# Reading an interface swap by swap: a minibinder against an ImmA/IrrE family metallo-endopeptidase

The target is an ImmA/IrrE family metallo-endopeptidase from Paenibacillus, and the sequence shown may be one domain of it. Its binder is a minibinder of 89 residues.

Target sequence: MQEVDELVKDLVKNHGTNDPFMIADQKNIQIIYEPLGTVFGYFHTYKRIPFIHLNNLLDDYLLRYVCAHELGHAIKHRHVNTPFLKRSTLFSVDKIEREAHEFAVHLLTNGFSPEIGESLSSFLCRHGVPKEMSRYY

Starting binder sequence: MRVIIDLYVDPERRGIVSMNLTRALVAVLAKGTGLAKAITELHIIVPEELPPPDEPNITIVATVEPDDPDLAERVRQQIQQIADDVAAQ

The predicted pose of the binder on its target:
């Protein structure tokens, strides 16, 4: 928690944005859009070049979250190629996927707090975080 | 239940094998049919520095649900076959 907050804070400061697409571009991470069926996206490296693959069937709201999730892998888990599966169970998600979710949630909400009287779910949704991901906040 | 597949690929081919393996496994997961429905998480671990020759240089970790050893073994065999096919290319 505290460690991911510091990472995200430094990242946003260095890149001038919390937009995962802009950060990926500035880091020379290649973004590939393709049909991926039940896979939301995945990250891999080839010849030391990082690639983020995004399922082009997803709407823009979910694409932004998936991009943030894969960016987390590109920064924290470069040695692991990890598809983000639609069918993943949130309670059995291993540490690598949990860290990517924590990264995505903290990146997208960086610099903001819930308004007085606002539910956590409402706050997260308006920042592009699906409500089932609130546990990673 | 986790299954682990350790690979000992030619170090000079590790990059291309890991990429092709990732693409092959993602294609199976994307279809979401047969045994792939049981896979809820998958990691392909490619250590940045090459390990000693007597240690695996690519490791696949898959989480299989439900916890059924026979199902998990069938999933492991399918992944092993895909990995063998990719490494033979």
């Amino acid at each position: 928690m505290q460690e991911v907050d510091e990472l995200v804070k430094d990242l946003v400061k260095n890149h001038g944005t919390n937009d995962p697409f802009m950060i990926a571009d500035q880091k020379n991470i290649q973004i590939i859009y393709e049909p991926l069926g039940t896979v939301f996206g995945y990250f891999h490296t080839y010849k030391r070049i990082p690639f983020i693959h995004l399922n082009n069937l997803l709407d823009d709201y979910l694409l932004r979250y998936v991009c943030a999730h894969e960016l987390g892998h590109a920064i924290k888990h470069r040695h692991v190629n990890t598809p983000f599966l639609k069918r993943s169970t949130l309670f059995s998600v291993d540490k690598i996927e949990r860290e990517a979710h924590e990264f995505a949630v903290h990146l997208l909400t960086n610099g903001f707090s819930p308004e007085i009287g606002e539910s956590l779910s409402s706050f997260l949704c308006r920042h592009g975080v699906p409500k089932e991901m609130s546990r990673y906040y | 239940m986790r299954v682990i597949i350790d690979l000992y690929v030619d170090p000079e081919r590790r990059g291309i094998v890991s990429m092709n393996l990732t693409r092959a496994l993602v294609a199976v997961l994307a279809k979401g049919t047969g045994l792939a429905k049981a896979i809820t998480e998958l990691h392909i671990i490619v250590p940045e520095e090459l390990p000693p020759p007597d240690e695996p240089n690519i490791t696949i970790v898959a989480t299989v649900e439900p916890d059924d050893p026979d199902l998990a073994e069938r999933v492991r065999q399918q992944i092993q076959q895909i990995a063998d096919d990719v490494a033979a290319q």

All structures and outcomes here are computed, not measured: each effect is read from the interface score of a structure prediction model, and no experiment has confirmed it.

The target's site combines several surfaces. Leu36, Thr38, Val39, Tyr42, Tyr46, Pro83 and Leu85 offer mostly hydrophobic contacts. His79, Val80, Asn81 and Thr82 line a strand edge, while Arg87 brings positive charge, and Asp94 and Glu97 bring negative charge.

The binder meets this site with helix 1, strand 2 and the loop between them. Each mutant below is built on the parent, the best design so far, and replaces it only if it scores better. Try to guess each answer before reading on.

## 1. Leu42→Pro + Glu48→Lys

In the parent, binder Leu42 lies in strand 2 and packs against target Pro83. Binder Glu48, in a loop, only grazes target His79. Can strand 2 take a proline while the loop charge is reversed?

Prediction: the pair is strongly damaging, and the parent stays. The model cannot place either new residue dependably against the target. Proline generally suits a strand poorly, which may be the cause, but Lys48 is not cleared.

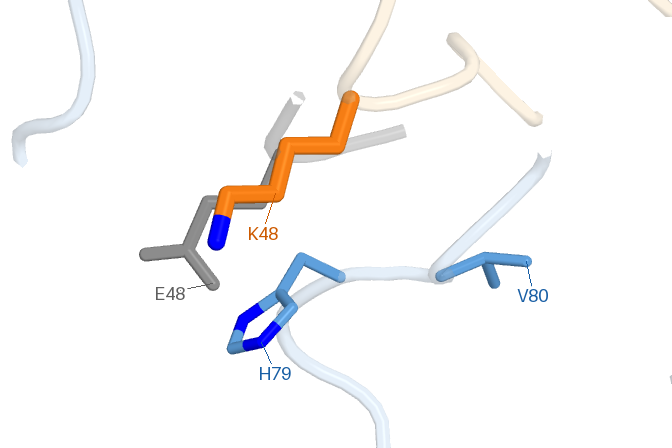
Close-up of Glu48→Lys near target His79 and Val80, with the old side chain gray, the new one orange and the target blue. Dashes in these pictures mark polar contacts in a single prediction; the text goes by what most predictions agree on, which may be fewer bonds.

## 2. Leu29→Phe + Ile39→Val

Binder Leu29, in helix 1, packs on target Pro83 and Leu85, and its backbone hydrogen-bonds to Thr38. Binder Ile39, in the loop, makes a backbone hydrogen bond to Arg87. What happens if one side chain grows and the other shrinks?

Prediction: a loss, so the parent is kept. Phe29 retains the Thr38 bond and Leu85 but gives up Pro83, while Val39 makes only light contact with Leu85 and Arg87. The backbone bond to Arg87 moves from binder Ala36 to Lys37. Perhaps the bulkier ring fits this spot less well.

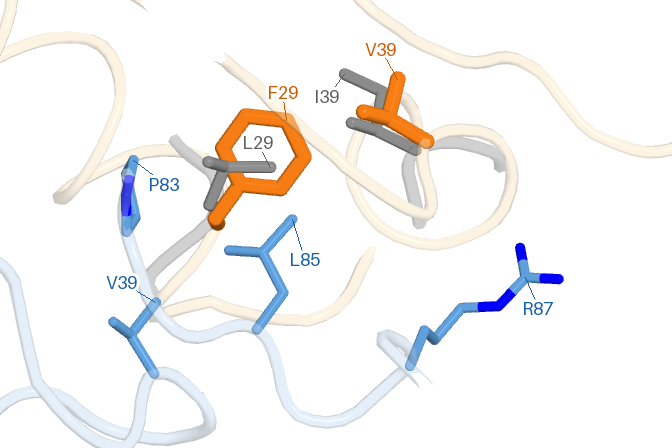
Close-up of Leu29→Phe and Ile39→Val beside target Val39, Pro83, Leu85 and Arg87.

## 3. Leu29→Pro + Glu41→Asn

Leu29 is tested again, with the same contacts as before. Its partner, binder Glu41 in strand 2, packs on target Val93 and Asp94 and hydrogen-bonds to the backbone of Asp94, yet its negative charge sits close to that of Asp94. Does removing this charge help when a proline enters the helix?

Prediction: the mutant is far inferior by the score, and nothing carries forward. Pro29 keeps the backbone bond to Thr38 and touches Val39 and Leu85; Asn41 still bonds to Asp94. Elsewhere, binder Arg2 loses its salt bridge with Asp94, Ala30 its packing on Leu36, and Ala36 its bond to Arg87. Proline is a poor helix residue, a plausible reason for the wider disturbance.

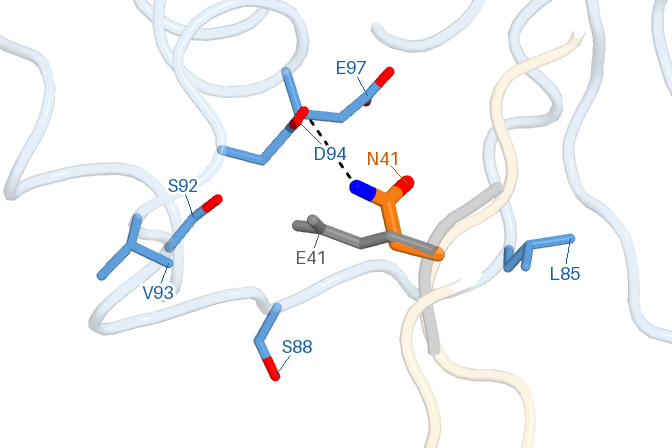
Close-up of Glu41→Asn among target Leu85, Ser88, Ser92, Val93, Asp94 and Glu97.

## 4. Lys37→Leu + Ile44→Asp

Binder Lys37, in the loop, brushes target Arg87. Binder Ile44, in strand 2, packs on target Asn81 and pairs with it backbone to backbone. Would you trade a charge for grease in one place and grease for a charge in the other?

Prediction: the effect is negative, and the parent is unchanged. Leu37 finds no steady contact, while Asp44 keeps both the packing and the pairing with Asn81. The contacts at these two positions therefore explain little. The visible loss is next door, where binder His43 no longer hydrogen-bonds to Thr82.

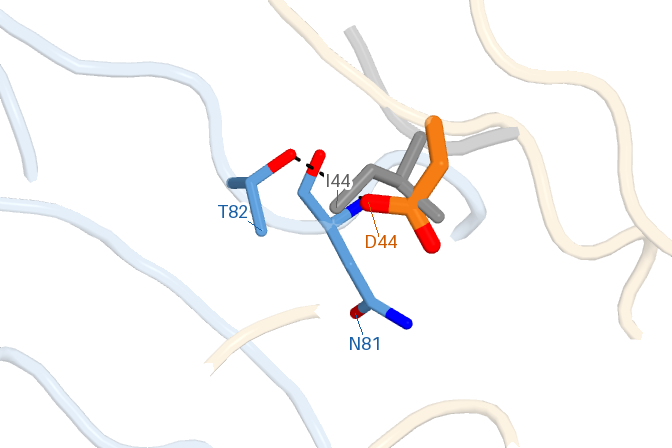
Close-up of Ile44→Asp beside target Asn81 and Thr82.

## 5. Thr40→Asp + Glu65→Val

Binder Thr40, in strand 2, makes a backbone hydrogen bond to target Ser88. Binder Glu65, in a loop, lightly touches Thr89. How much do these two side chains matter?

Prediction: both swaps are tolerated together, with about the same score, so the parent remains. Asp40 has only slight contact with Leu85, Arg87 and Ser88, and Val65 has none that lasts. Since Thr40 reached Ser88 through its backbone, its side chain may count for little.

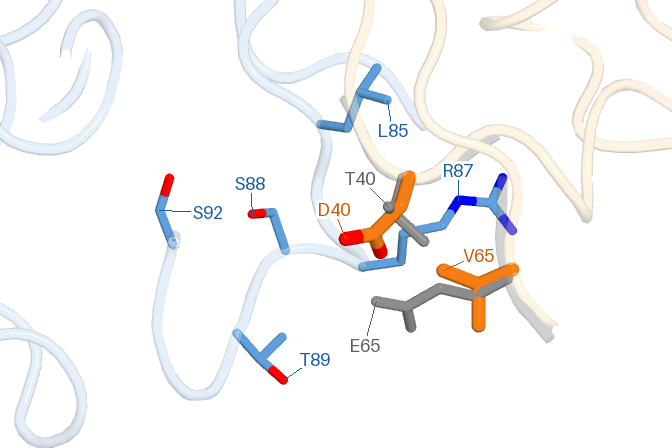
Close-up of Thr40→Asp and Glu65→Val near target Leu85, Arg87, Ser88, Thr89 and Ser92.

## 6. Asn20→Arg + Glu41→Gln

Binder Asn20, in helix 1, has no steady target contact. Glu41 still has the packing, backbone bond and like-charge neighbor described in mutant 3. What if it becomes its neutral counterpart?

Prediction: a gain, and both swaps enter the parent. Gln41 packs on target Asp94 and Glu97, although Arg2 loses its salt bridge with Asp94. Removing a negative charge beside acidic residues probably helps. Arg20 touches nothing steadily, but its share of the gain remains untested.

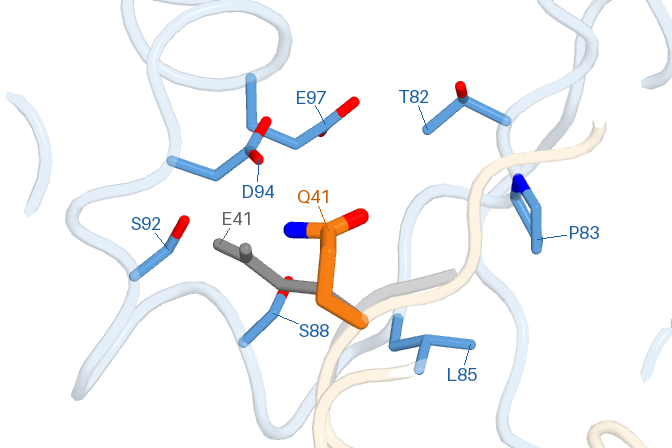
Close-up of Glu41→Gln among target Thr82, Pro83, Leu85, Ser88, Ser92, Asp94 and Glu97.

## 7. Ile39→Tyr + Ile44→Gln

The parent now carries Arg20 and Gln41. Its Ile39 still bonds to target Arg87 through the backbone, and Ile44 still packs on and pairs with Asn81. Can both isoleucines give way to more polar residues?

Prediction: the combination is severely damaging, and the parent holds. The model finds no reliable placement for either residue, leaving no contacts to interpret. The loss of two hydrophobic side chains may contribute, but the blame cannot be divided.

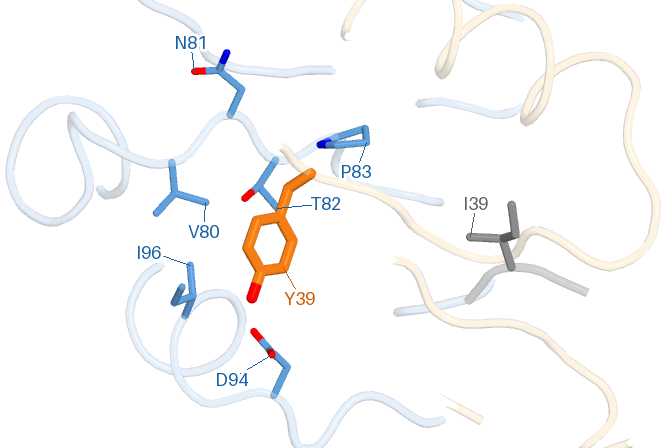
Close-up of Ile39→Tyr, laid onto the earlier design's pose, near target Val80, Asn81, Thr82, Pro83, Asp94 and Ile96.

## 8. Leu29→Ile + Ala30→Thr

These helix 1 neighbors both reach target Thr38 through their backbones. Leu29 also packs on Pro83 and Leu85, and Ala30 on Leu36. Are such modest changes of shape harmless?

Prediction: a large loss, with neither swap kept. Ile29 packs on Val39 and Leu85 but loses Thr38 and Pro83. Thr30 still packs on Leu36, and its side chain bonds to that residue's backbone, yet its own link to Thr38 is gone. The new polar bond apparently does not make up for the lost backbone contacts.

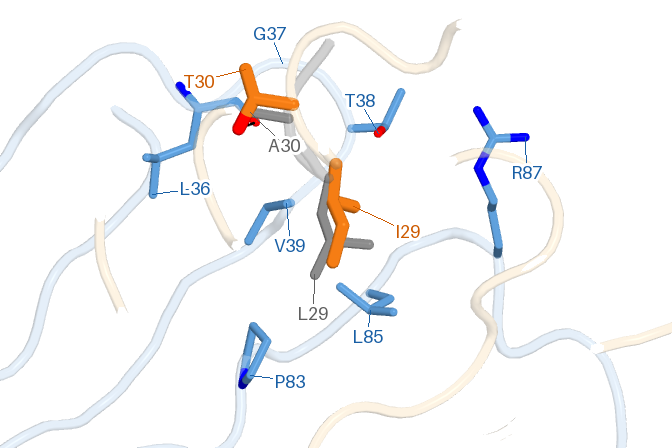
Close-up of Leu29→Ile and Ala30→Thr beside target Leu36, Gly37, Thr38, Val39, Pro83, Leu85 and Arg87.

## 9. Val26→Leu + Ile45→Val

Binder Val26, in helix 1, packs on target Val39, Tyr42 and Pro83. Binder Ile45, in strand 2, packs on Val80. Does it matter which position holds the larger hydrophobic residue?

Prediction: the mutant is far worse than the parent, which stays. Leu26 and Val45 touch the same residues as their predecessors, and binder Arg23 even gains a salt bridge with target Glu34 and a hydrogen bond to Tyr42. Binder Thr22 loses its packing on Asn81. These contacts do not account for so large a drop.

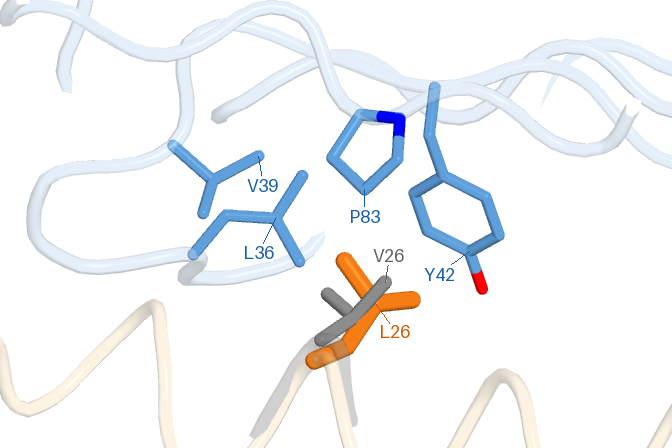
Close-up of Val26→Leu beside target Leu36, Val39, Tyr42 and Pro83.

## 10. Ala30→Thr + Ile44→Leu

Threonine returns at position 30, where Ala30 packs on target Leu36 and pairs with Thr38. Ile44 again packs on and pairs with Asn81. Does threonine fare differently with a new partner?

Prediction: this pair is also highly damaging, and the parent survives. Thr30 keeps Leu36 but loses the backbone pairing with Thr38. Leu44 preserves both contacts with Asn81, and Arg23 gains a bond to Tyr42. The larger side chain at position 30 may disturb the close approach to Thr38.

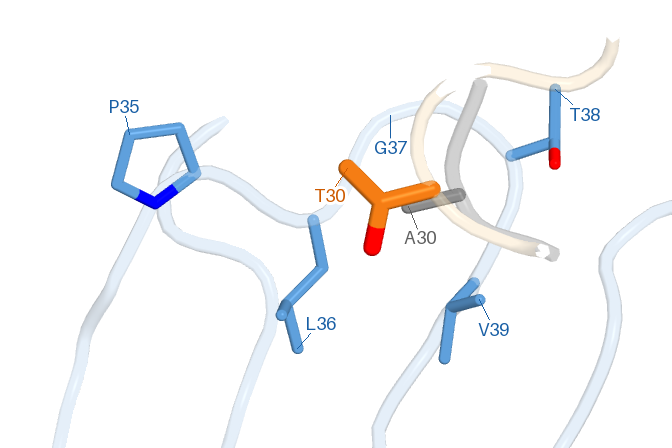
Close-up of Ala30→Thr beside target Pro35, Leu36, Gly37, Thr38 and Val39.

## 11. Val26→Trp + Ala30→Phe

Val26 packs on target Val39, Tyr42 and Pro83; Ala30 has its usual hold on Leu36 and Thr38. Could two large aromatic residues cover more of this greasy surface?

Prediction: a heavy loss, so both swaps are dropped. Trp26 does reach Asn81 and Thr82 as well as Tyr42 and Pro83, and Phe30 packs on Leu36 and Val39. But the Thr38 pairing disappears, as do contacts from binder Ile16 to Tyr46, Thr22 to Asn81 and Leu42 to Pro83. Leu42 gains a backbone bond to Thr82. The added bulk probably displaces neighboring contacts.

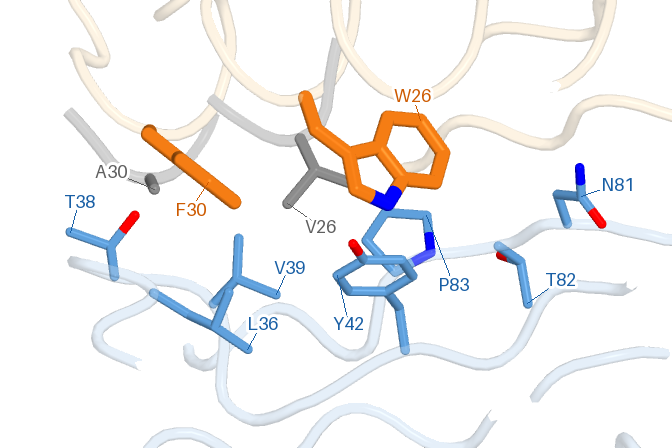
Close-up of Val26→Trp and Ala30→Phe among target Leu36, Thr38, Val39, Tyr42, Asn81, Thr82 and Pro83.

## 12. Ala30→Leu + Ile39→Thr

Ala30 once more packs on target Leu36 and pairs with Thr38, while Ile39 bonds to Arg87 through its backbone. Is leucine, greasy but not aromatic, a better fit for the helix?

Prediction: strongly damaging, and the parent continues unchanged. Neither new residue can be positioned with confidence. Leucine's size is a reasonable suspect, given the other larger residues tried at position 30, but Thr39 may share the blame.

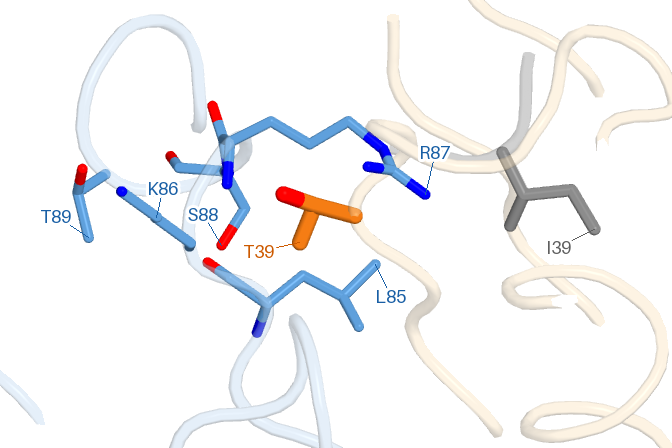
Close-up of Ile39→Thr, laid onto the earlier design's pose, near target Leu85, Lys86, Arg87, Ser88 and Thr89.

## 13. Lys37→Leu + Gln41→Ser

Lys37 merely grazes target Arg87, while Gln41 packs on Asp94 and Glu97. Leucine has already appeared at position 37, beside Asp44. What does it do here, with a shorter polar residue at position 41?

Prediction: the mutant is superior by the score, and both swaps join the parent. Leu37 makes a backbone hydrogen bond to Arg87, replacing those from Ala36 and Ile39. Ser41 has only light contact with Leu85 and Asp94. Taking a positive charge away from Arg87 may help, though the two swaps are not separated.

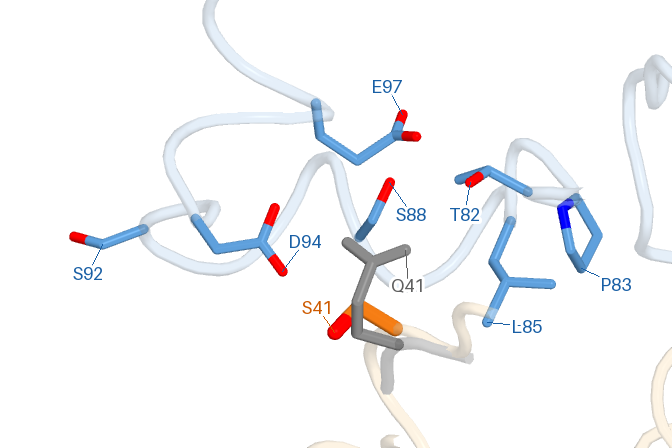
Close-up of Gln41→Ser among target Thr82, Pro83, Leu85, Ser88, Ser92, Asp94 and Glu97.

## 14. Leu29→Ala + Leu37→Ser

In the updated parent, Leu29 packs on target Leu85 and bonds to Thr38 through its backbone. Leu37 has its backbone bond to Arg87. Are the backbone bonds enough if both side chains shrink?

Prediction: a loss, and the parent keeps its leucines. Both backbone bonds persist, but Ala29 no longer packs on Leu85. Gains appear elsewhere: Ile39 packs on Leu85, Ser41 bonds to Asp94, and His43 packs on Glu97. Alanine is probably too small to replace leucine's hydrophobic contact.

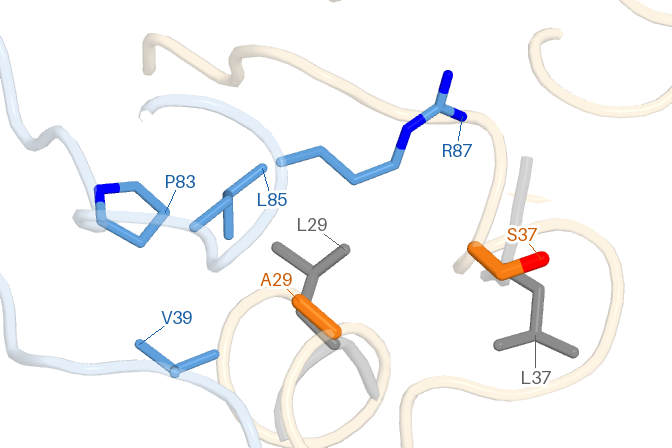
Close-up of Leu29→Ala and Leu37→Ser beside target Val39, Pro83, Leu85 and Arg87.

## 15. Leu29→Asp + Ser41→Asp

Leu29 has the same contacts as in the previous mutant, and Ser41 lightly touches target Leu85 and Asp94. Can the interface accept two new negative charges?

Prediction: very damaging, so the parent stands. No trustworthy placement emerges for either aspartate. One puts a charge where leucine met a hydrophobic residue, and the other adds a like charge near Asp94; either could be responsible.

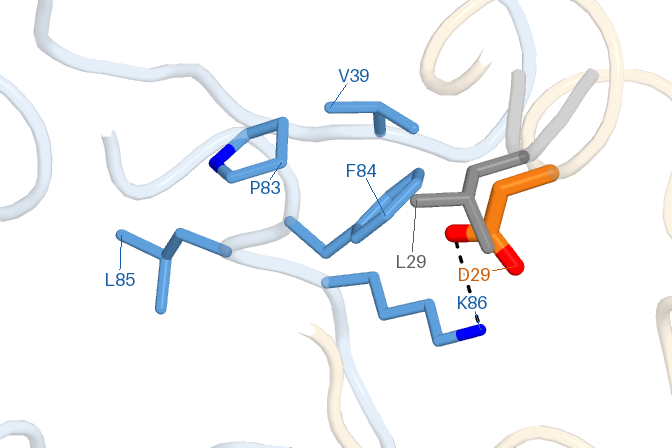
Close-up of Leu29→Asp near target Val39, Pro83, Phe84, Leu85 and Lys86.

## 16. Ile45→Ser + Pro47→Met

Ile45 packs on target Val80, and binder Pro47, in a loop, just reaches His79. What if the strand residue turns small and polar while the loop residue becomes flexible and greasy?

Prediction: the predicted effect is negative, and neither swap is retained. Ser45 only skims His79 and Val80, and Met47 makes no lasting contact. Ile39 regains its backbone bond to Arg87, but His43 loses its bond to Thr82. Serine likely gives up useful hydrophobic contact with Val80.

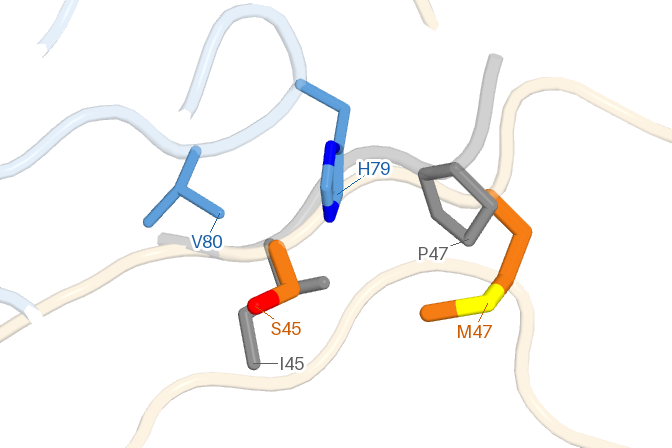
Close-up of Ile45→Ser and Pro47→Met beside target His79 and Val80.

## 17. His43→Arg + Ile44→Val

His43 packs on target Val80, Thr82, Asp94 and Ile96, and hydrogen-bonds to Thr82 and Asp94. Ile44 pairs with Asn81 through its backbone. Would a full positive charge facing Asp94 be an improvement?

Prediction: it is inferior to the parent, which carries on. Arg43 does form a salt bridge with Asp94 and still packs on Val80, Thr82 and Ile96, but the bond to Thr82 is lost. Val44 keeps its pairing. The salt bridge seemingly does not repay what histidine provided, though Val44 may also contribute.

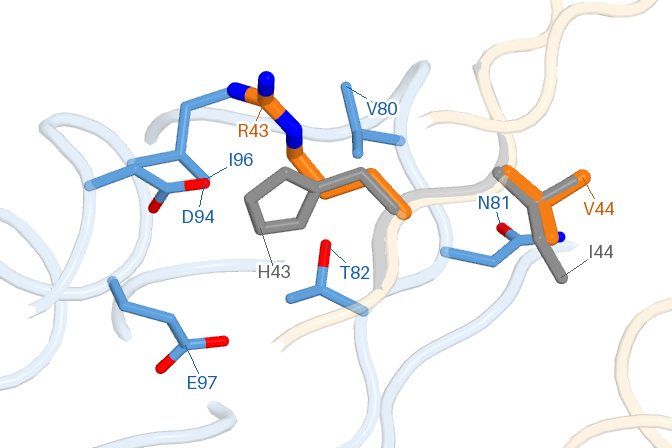
Close-up of His43→Arg and Ile44→Val among target Val80, Asn81, Thr82, Asp94, Ile96 and Glu97.

## 18. Ile4→Thr + Ser41→Gln

Binder Ile4, in strand 1, has no steady target contact, and Ser41 still touches Leu85 and Asp94 only lightly. Is there a case for restoring glutamine now that Leu37 is in place?

Prediction: the pair is advantageous and becomes the new parent. Gln41 packs on target Val93 and Asp94, and its side chain hydrogen-bonds to the backbone of Asp94. A longer, neutral polar side chain probably suits this spot. Thr4 remains without steady contact, so its contribution is unknown.

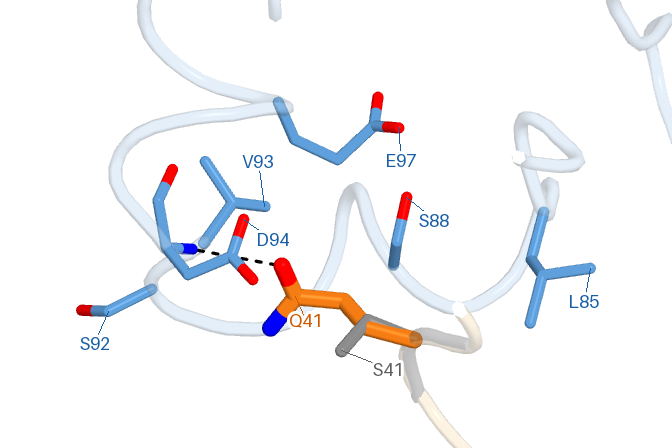
Close-up of Ser41→Gln among target Leu85, Ser88, Ser92, Val93, Asp94 and Glu97.

## The best design

This last mutant is the overall best, and its predicted gain over the starting design is large. It carries Ile4→Thr + Asn20→Arg + Lys37→Leu + Glu41→Gln.

Final binder sequence: MRVTIDLYVDPERRGIVSMRLTRALVAVLAKGTGLALAITQLHIIVPEELPPPDEPNITIVATVEPDDPDLAERVRQQIQQIADDVAAQ

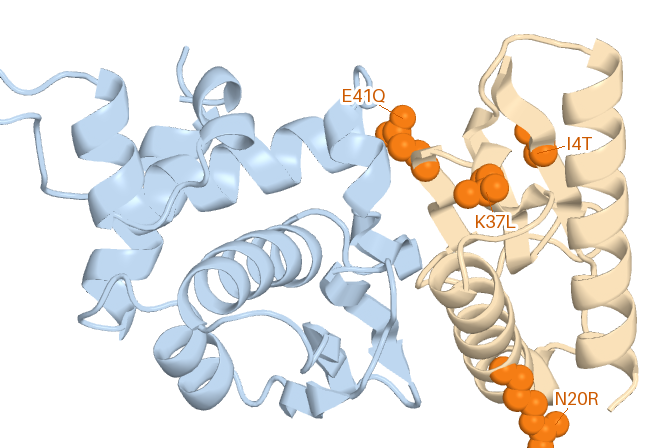
The whole final complex, target pale blue and binder pale orange, with the side chains that differ from the start shown as orange spheres.

## What this target wants from a binder

The predictions favor a compact, hydrophobic helix 1. Val26 covers Tyr42 and Pro83, Leu29 packs on Leu85, and small Ala30 stays close to Leu36 and Thr38. Every alternative tried at these positions lost, but always alongside a second swap, so the lesson is strong only as a pattern. Bulk at position 30, and proline or charge at position 29, look especially risky.

In strand 2, they favor Leu42 against Pro83, His43 between Thr82 and Asp94, Ile44 paired with Asn81, and Ile45 on Val80. Position 41, beside Asp94, appears to want a neutral polar side chain, with glutamine the best supported and acids best avoided. Position 40 seems more forgiving.

In the loop, Leu37 beside Arg87 belongs to the best design, though leucine there also appeared in a losing pair. Ile39 outlasted every replacement, again never tested alone. Arg20 and Thr4 have no steady target contact, so whether they help remains open.